The target is an Sm domain-containing protein from Saccharomycetaceae.

Target sequence: MMENAVCLKLNDFIGCTLYVSLEKERSLQGTLVAIDAQCNLLLDHVYERTIIPTTTGNKKNDRSLGLVSVPKSSIKSIELKKARLNELTRLKQELLNDIV

Starting antibody Fv, numbered sequentially along each chain: VH: QVQLVESGGGVVRPGRSLRLSCAASGFTFSDFSMNWVRQAPGKGLEWVAYIDNIGKSKYYRDSVKGRFTISRDDSKNTLYLQMNSLRTEDTAVYYCARAKVHVSPGGSPIEVIDVWGLGTTVTVSS VL: DIVMTQSPLSLSVTPGEPASISCRSSQSVVNSNGLTYLDWYLQKPGHSPQLLIYLASNRASGVPDRFSGSGSGTEYTLKISRVEAEDVGVYYCMQTLDWPPTFGQGTKLEIK

The two are predicted to dock like this:
């Protein structure tokens, strides 16, 4: 049902915008440019959002960070837009078909 | 804030039709796959239908195939369920539910239902 | 269809004590990619469901760490380390490996 019909690996997302949730209500939006052997992420054009609880509600604190190395151990979740997933799946399927 | 609000429920006789709507706000609707899930009075949850974010892939539970049609209008941020030939066993609260893409540590993407609407009640009785 | 069977169907717990809810599937919900397609939901009285756990063991955003999920193959468990009054409601497991996605019949949690 929610299974990936083409087997995508983490490297297939290089060049994609990812939405990475971290501990303490921090999140990052950035372009994946590299992954190391421990699956730490290198993101570029990073925009960081921190949610700060207050007595009247949640306060958002946003900042631009540029190039950020994200340790695997700090990652709570990785998300991306469904449209981008659809595009990557189609492109990988076409590449596999072209090889034979 | 992310919100889903269903409408269009009511009381109808068997064999009649209803169209449910689900108004989405607080997120980019066209980025997400959507589901309908129902709950009969005093019973558990039952998945009904799925539509992907572009409207290309649609899936239905067997008991509603041919009678129900899921659709979406991204210009209106609205999900629909057209319910034809209603039966008494279709009586339930109907929830719309959003799914988002999560990438596992191994890079395998999955969809997870993360947000549910408020529900709208459909009663089919003679 | 993959049948999901929950036990117990009803559970009364003294506040502050642990609770454990089991979910069994009629076939494995572990995919060849190694992922376990098993989610948990809580429906509080008078409310719509909310996601608690996805992929068997991952807590959803905003879910307290007293909730944990575990299991493999066909056997899965949701644990609450110390039950609070706000935890009352009906808990559902759901498999999403195969179409159609299917829920367990629900486990009602009450406070003694």
């Amino acid at each position: 049902m929610m299974e990936n019909a083409v087997c995508l690996k983490l490297n297939d997302f290089i060049g994609c915008t990812l939405y990475v949730s971290l501990e303490k209500e921090r999140s990052l939006q950035g372009t994946l440019v590299a992954i190391d052997a421990q699956c730490n992420l290198l993101l570029d054009h990073v925009y960081e959002r921190t949610i700060i609880p207050t007595t009247t509600g949640n306060k958002k604190n946003d900042r631009s960070l540029g190039l950020v190395s994200v340790p695997k151990s700090s990652i709570k979740s990785i998300e991306l837009k469904k449209a981008r997933l659809n595009e990557l799946t189609r492109l990988k399927q076409e590449l596999l078909n072209d090889i034979v | 804030q992310v919100q889903l609000v269903e409408s269009g429920g009511g009381v109808v006789r068997p064999g009649r039709s209803l169209r449910l709507s689900c108004a989405a706000s607080g997120f980019t609707f066209s980025d997400f796959s959507m589901n309908w899930v129902r709950q009969a009075p005093g019973k558990g949850l039952e998945w009904v239908a799925y539509i992907d974010n572009i409207g290309k892939s649609k899936y239905y539970r067997d008991s509603v195939k041919g009678r129900f049609t899921i659709s979406r209008d991204d210009s209106k941020n609205t999900l629909y369920l057209q319910m034809n030939s209603l039966r008494t066993e279709d009586t339930a609260v109907y929830y719309c539910a959003r799914a988002k893409v999560h990438v596992s540590p191994g890079g395998s993407p999955i969809e997870v239902i993360d947000v549910w609407g408020l529900g709208t009640t459909v009663t089919v009785s003679s | 269809d993959i049948v999901m069977t929950q036990s117990p169907l009803s559970l009364s717990v003294t506040p502050g004590e642990p609770a454990s809810i089991s979910c069994r599937s009629s076939q494995s919900v572990v995919n060849s990619n190694g992922l376990t397609y098993l989610d948990w939901y809580l429906q509080k009285p008078g409310h719509s469901p909310q996601l608690l756990i996805y992929l068997a063991s991952n807590r959803a955003s905003g879910v307290p760490d007293r909730f944990s999920g575990s299991g493999s193959g066909t056997e899965y468990t949701l644990k609450i380390s110390r039950v609070e009054a706000e935890d009352v409601g009906v808990y559902y497991c759901m498999q999403t490996l195969d179409w159609p996605p299917t829920f367990g019949q629900g486990t009602k949690l009450e406070i003694k």

All structures and binding effects here are computed by a model, not measured.

## Variant 1: light W99Y

The predicted effect of light W99Y is neutral. In CDR-L3, Trp99 rests against target Met1, while the smaller Tyr99 rests against target Met2. Either aromatic ring seems to suit these methionines, and the starting design remains the current lead.

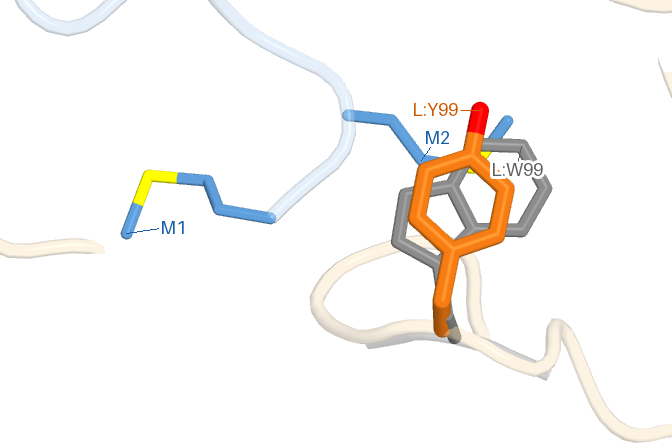
Light W99Y beside target Met1 and Met2, with the old side chain gray, the new one orange and target residues blue. These views use one predicted model apiece and draw its polar contacts as dashes; only those that persist from model to model count as bonds in the text.

## Variant 2: heavy G106S, light D98E

With heavy G106S and light D98E, the antibody is more likely to bind, by the model. In CDR-H3, Gly106 grazes target Lys9 and Leu10, and Ser106 also brushes Leu8. In CDR-L3, Glu98 loses the faint contact that Asp98 has with target Met1.

Elsewhere, heavy Val101 gains a backbone hydrogen bond with target Leu80, while heavy Pro109 leaves target Phe13. CDR-H3 may be settling into a better position, though neither mutation can be credited alone. Both are carried forward.

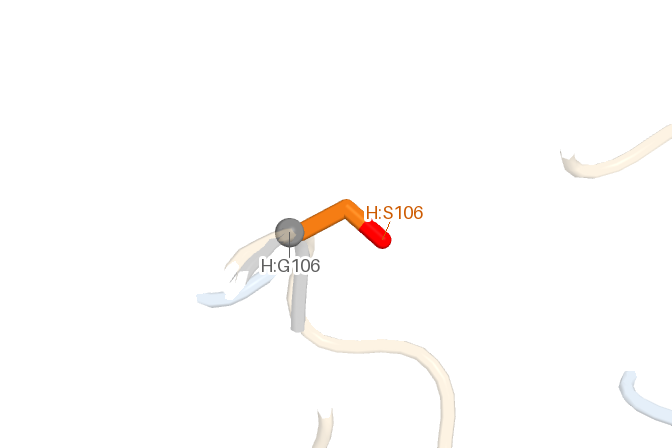
Heavy G106S, with no target residue close enough to be drawn.

## Variant 3: heavy G107M

Heavy G107M has a negative predicted effect. Gly107 in CDR-H3 skims target Leu8, Lys9, Leu10 and Phe13. Methionine packs against that leucine, and heavy Pro109 regains target Phe13, so lost packing is not the explanation. The loop may need glycine's small size or backbone freedom, and Gly107 stays.

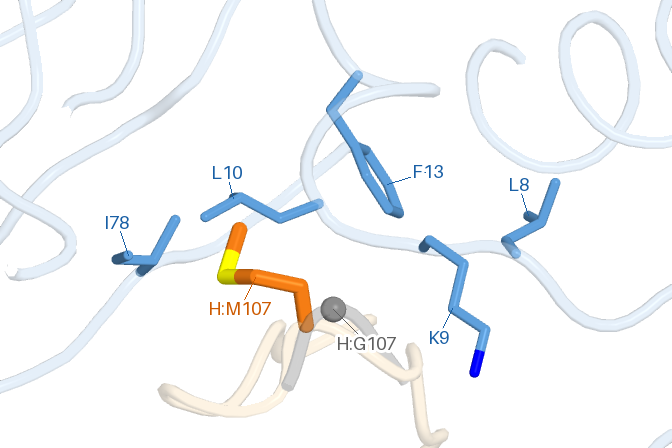
Heavy G107M with target Leu8, Lys9, Leu10, Phe13 and Ile78.

## Variant 4: light Y37V

By the model, light Y37V makes binding less likely. Tyr37 in CDR-L1 lightly touches target Met1 and Met2, whereas valine makes no lasting contact. Heavy His102 shifts from target Glu79 to Ser77, and light Ser32 gains a hydrogen bond to target Glu3. A short, branched side chain may support this edge of the interface poorly. The mutation is dropped.

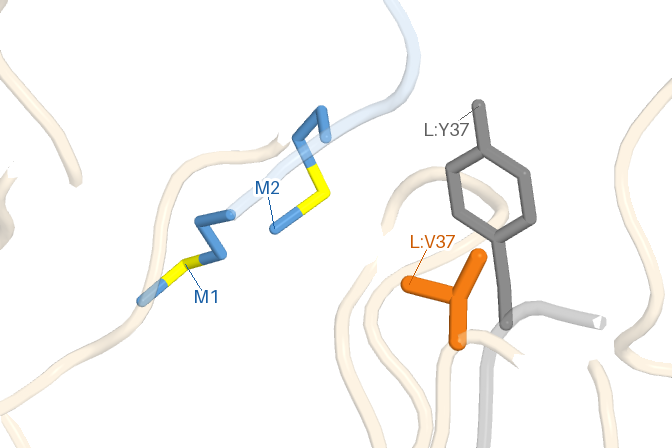
Light Y37V near target Met1 and Met2.

## Variant 5: heavy S108Q

Heavy S108Q leaves predicted binding about the same. Ser108 in CDR-H3 just reaches target Asn4 and Leu8, and the longer glutamine forms a hydrogen bond to that leucine's backbone. Light Thr96 stops packing against target Met1, which may offset the gain. The current lead is unchanged.

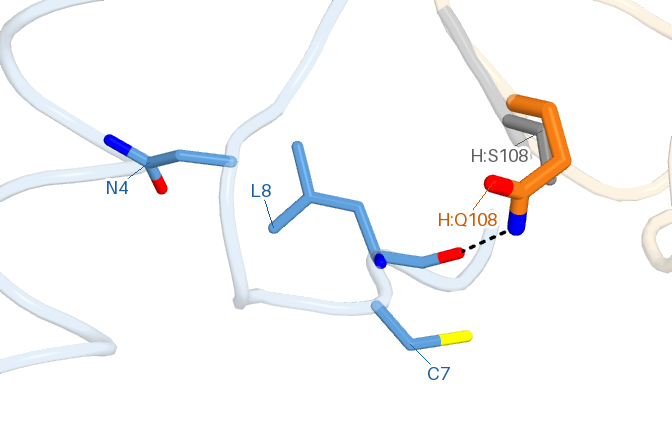
Heavy S108Q with target Asn4, Cys7 and Leu8.

## Variant 6: heavy P105F

For heavy P105F, the predicted effect is strongly positive. Pro105 in CDR-H3 only brushes target Leu10, but phenylalanine lies against target Lys72, Ile75 and Ile78. The isoleucines and the hydrocarbon stem of the lysine offer a nonpolar surface, and covering it with a ring probably explains the gain. Heavy His102 also moves from target Glu79 to Ser77. This variant becomes the current lead.

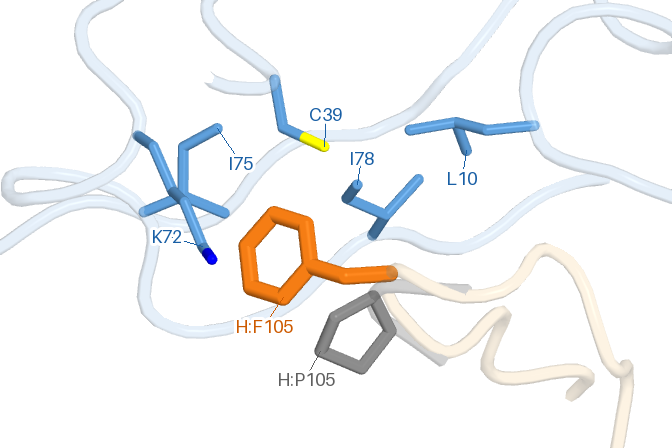
Heavy P105F among target Leu10, Cys39, Lys72, Ile75 and Ile78.

## Variant 7: heavy V101L, heavy S106G

The variant carrying heavy V101L and S106G is far less likely to bind, by the model. In the current lead, heavy Val101 shares a backbone hydrogen bond with target Leu80 and nestles against Leu80, Lys82 and Leu85, while heavy Ser106 makes only glancing contacts.

The model cannot place the variant reliably, so its contacts are unknown. Leucine might crowd a site that fits valine, but the two mutations are not tested apart. Neither is kept.

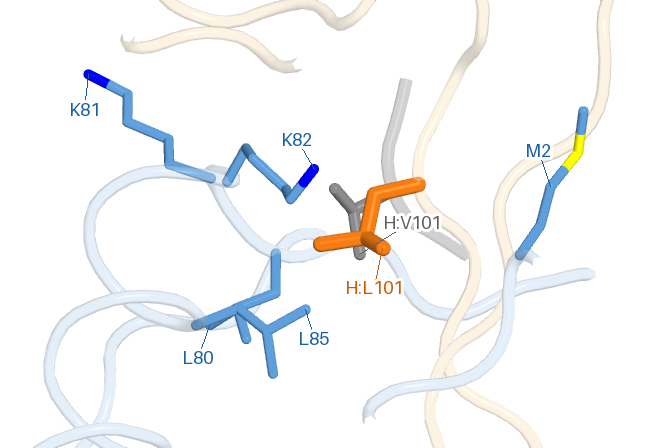
Heavy V101L with target Met2, Leu80, Lys81, Lys82 and Leu85.

## Variant 8: heavy S33Y, heavy F105Y

Together, heavy S33Y and F105Y have a strongly negative predicted effect, and no dependable complex emerges. Ser33 in CDR-H1 sits just within reach of target Lys82, where a ring may not fit. Tyr105 would bring a polar hydroxyl to the largely nonpolar patch that Phe105 covers. Either change could be responsible, and both are discarded.

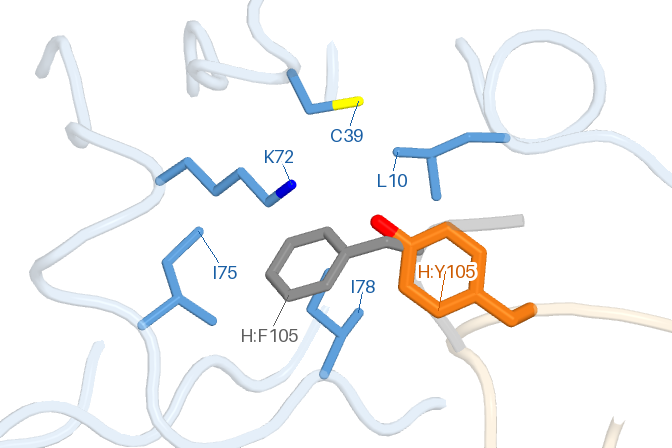
Heavy F105Y laid onto the current lead's pose, with target Leu10, Cys39, Lys72, Ile75 and Ile78.

## Variant 9: heavy V103L, heavy I110S

Heavy V103L and I110S, both in CDR-H3, make binding more likely, by the model. Leu103 keeps valine's packing against target Phe13 and Ile78 and its backbone hydrogen bond with Ile78, and extends to target Leu10. Ser110, like the isoleucine before it, hardly meets target Met2. Heavy His102 loses its packing with target Ser77.

Fuller coverage of the hydrophobic patch is a plausible reason, although the serine may also contribute. Both mutations join the current lead.

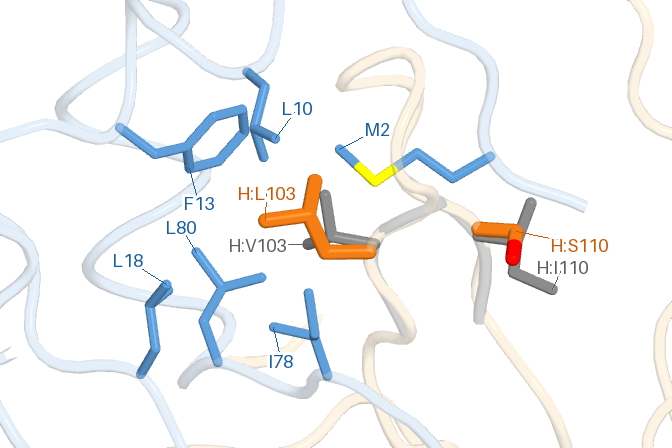
Heavy V103L and I110S with target Met2, Leu10, Phe13, Leu18, Ile78 and Leu80.

## Variant 10: heavy F105P, light W99Y

The predicted effect of heavy F105P with light W99Y is strongly negative. Phe105 by now covers target Cys39, Lys72, Ile75 and Ile78, and proline gives this up for a faint touch on Leu10. Heavy Leu103 loses its packing with target Leu10, although heavy Ser106 gains a backbone hydrogen bond there. Light Tyr99 lies against target Met1, as tryptophan does.

Since W99Y alone is neutral in variant 1 and P105F alone helps greatly in variant 6, losing the phenylalanine is the likely cause. The current lead stands.

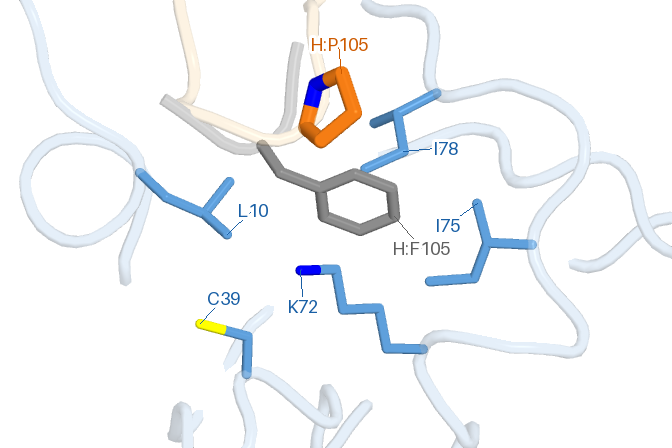
Heavy F105P with target Leu10, Cys39, Lys72, Ile75 and Ile78.

## Variant 11: light P101Y

With light P101Y, the antibody is about as likely to bind, by the model. Pro101 in CDR-L3 presses against target Met1, which tyrosine only grazes. Light Trp99 also loses its hold on that methionine, while light Asn31 and Tyr37 close in on it, and heavy Ser33 gains a hydrogen bond to target Lys82. These exchanges appear to balance, and the mutation is not adopted.

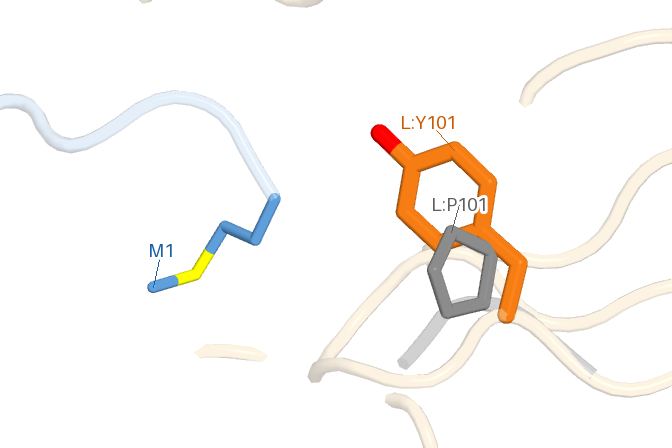
Light P101Y beside target Met1.

## Variant 12: heavy S33W

Heavy S33W makes binding far less likely, by the model, and leaves the bound arrangement uncertain. Ser33 scarcely touches target Lys82, but heavy Asp31, Asn53, Val101 and Glu111 all engage that lysine. A bulky ring probably disrupts this crowded cluster, which would also fit variant 8. Serine is retained.

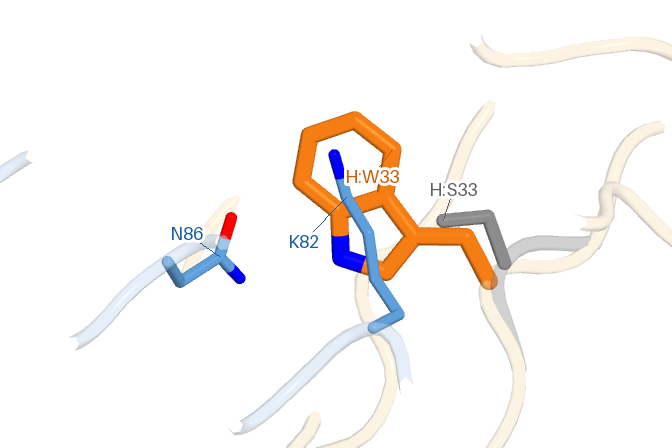
Heavy S33W near target Lys82 and Asn86.

## Variant 13: heavy G107M, light T96M

Combining heavy G107M with light T96M gives a large negative predicted effect. Met107 replaces glycine's light contacts with packing against target Leu10, Phe13 and Ile35, but heavy Leu103 loses target Leu10, suggesting competition for that surface. In CDR-L3, Met96 still rests against target Met1 but lacks threonine's backbone hydrogen bond to it.

G107M is already unfavorable alone in variant 3, while the share of T96M is unknown. Neither is carried forward.

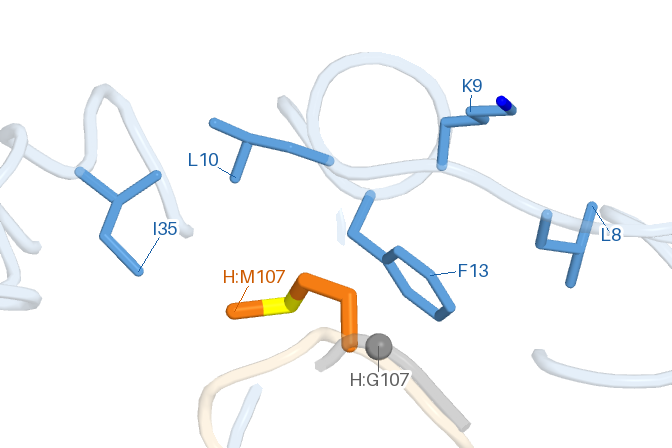
Heavy G107M with target Leu8, Lys9, Leu10, Phe13 and Ile35.

## Variant 14: heavy K100N, heavy E111I

By the model, the variant with heavy K100N and E111I is much less likely to bind. At opposite ends of CDR-H3, Lys100 forms a salt bridge with target Glu79, and Glu111 forms one with target Lys82 while leaning on target Met2. The variant has no trustworthy pose, but uncharged side chains cannot preserve these pairings. Their loss probably matters, though the separate effects are unresolved. Both charges stay.

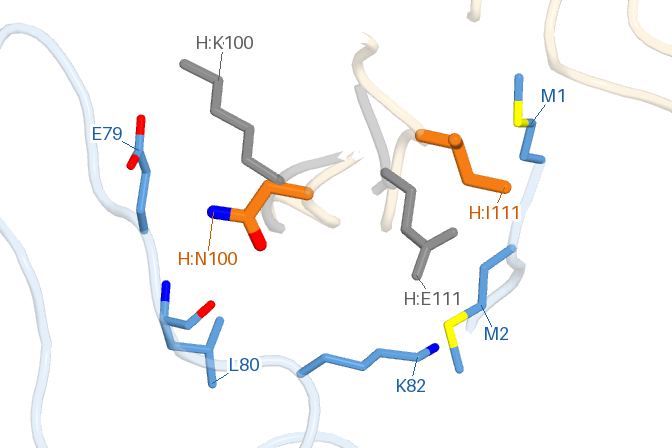
Heavy K100N and E111I laid onto the current lead's pose, with target Met1, Met2, Glu79, Leu80 and Lys82.

## Variant 15: light Y37K, light A60H

Light Y37K and A60H have a neutral predicted effect. Lys37 trades tyrosine's slight contact with target Met1 and Met2 for a salt bridge with Glu3. In CDR-L2, His60 merely skirts target Lys76, as alanine does. Light Asn31 gains packing with target Glu3, and light Trp99 with target Met2. The added contacts bring no clear benefit, perhaps because water competes for charged groups here. The current lead is kept.

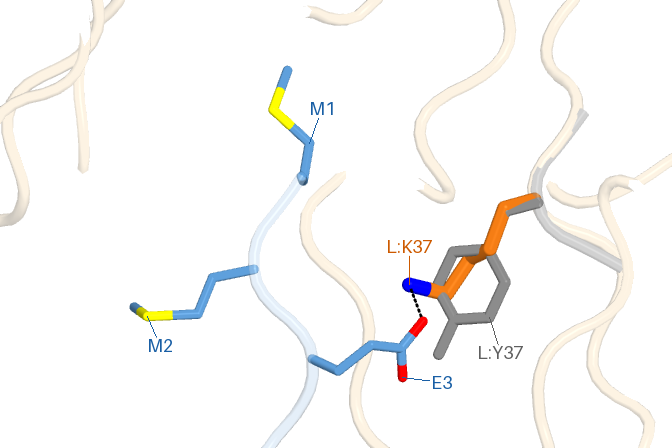
Light Y37K with target Met1, Met2 and Glu3.

## What the predictions favor

The best design overall is variant 9, which carries heavy V103L, P105F, G106S and I110S, plus light D98E. By the model, it is far more likely to bind than the starting design, and its interface is predicted with confidence.

Final sequence: VH: QVQLVESGGGVVRPGRSLRLSCAASGFTFSDFSMNWVRQAPGKGLEWVAYIDNIGKSKYYRDSVKGRFTISRDDSKNTLYLQMNSLRTEDTAVYYCARAKVHLSFSGSPSEVIDVWGLGTTVTVSS VL: DIVMTQSPLSLSVTPGEPASISCRSSQSVVNSNGLTYLDWYLQKPGHSPQLLIYLASNRASGVPDRFSGSGSGTEYTLKISRVEAEDVGVYYCMQTLEWPPTFGQGTKLEIK

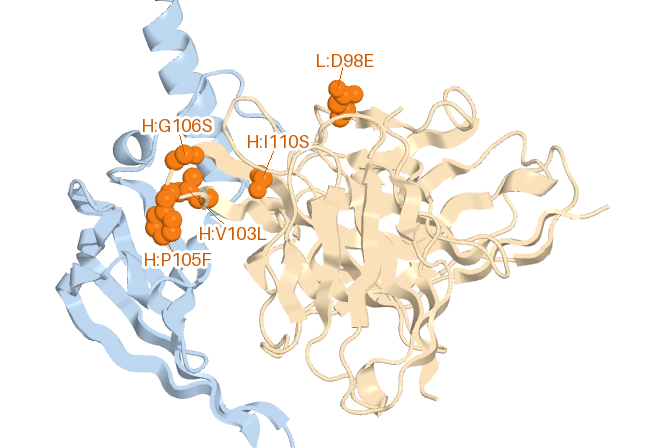
The whole final complex, with the target pale blue, the binder pale orange and side chains that differ from the start as orange spheres.

The predictions favor a CDR-H3 that covers the target's nonpolar surface. The clearest preference is for phenylalanine at heavy 105, against target Cys39, Lys72, Ile75 and Ile78. Aliphatic side chains suit heavy 103, where leucine meets target Leu10, Phe13 and Ile78, and heavy 101, where valine meets target Leu80, Lys82 and Leu85. Both positions also make backbone hydrogen bonds with a target strand.

Around this core, the model favors complementary polar groups: heavy Lys100 with target Glu79, heavy Asp31 with target Lys81, heavy Glu111 with target Lys82, and heavy Asn53 with target Asn86. Light Thr96, Trp99 and Pro101 hold target Met1, and tyrosine is tolerated at light 99 or 101.

The predictions argue against bulky rings at heavy 33, proline at heavy 105, methionine in place of heavy Gly107 and valine at light 37. Heavy V101L, heavy F105Y, light T96M and removal of the charges at heavy 100 and 111 also warrant caution, although each is tested only in combination.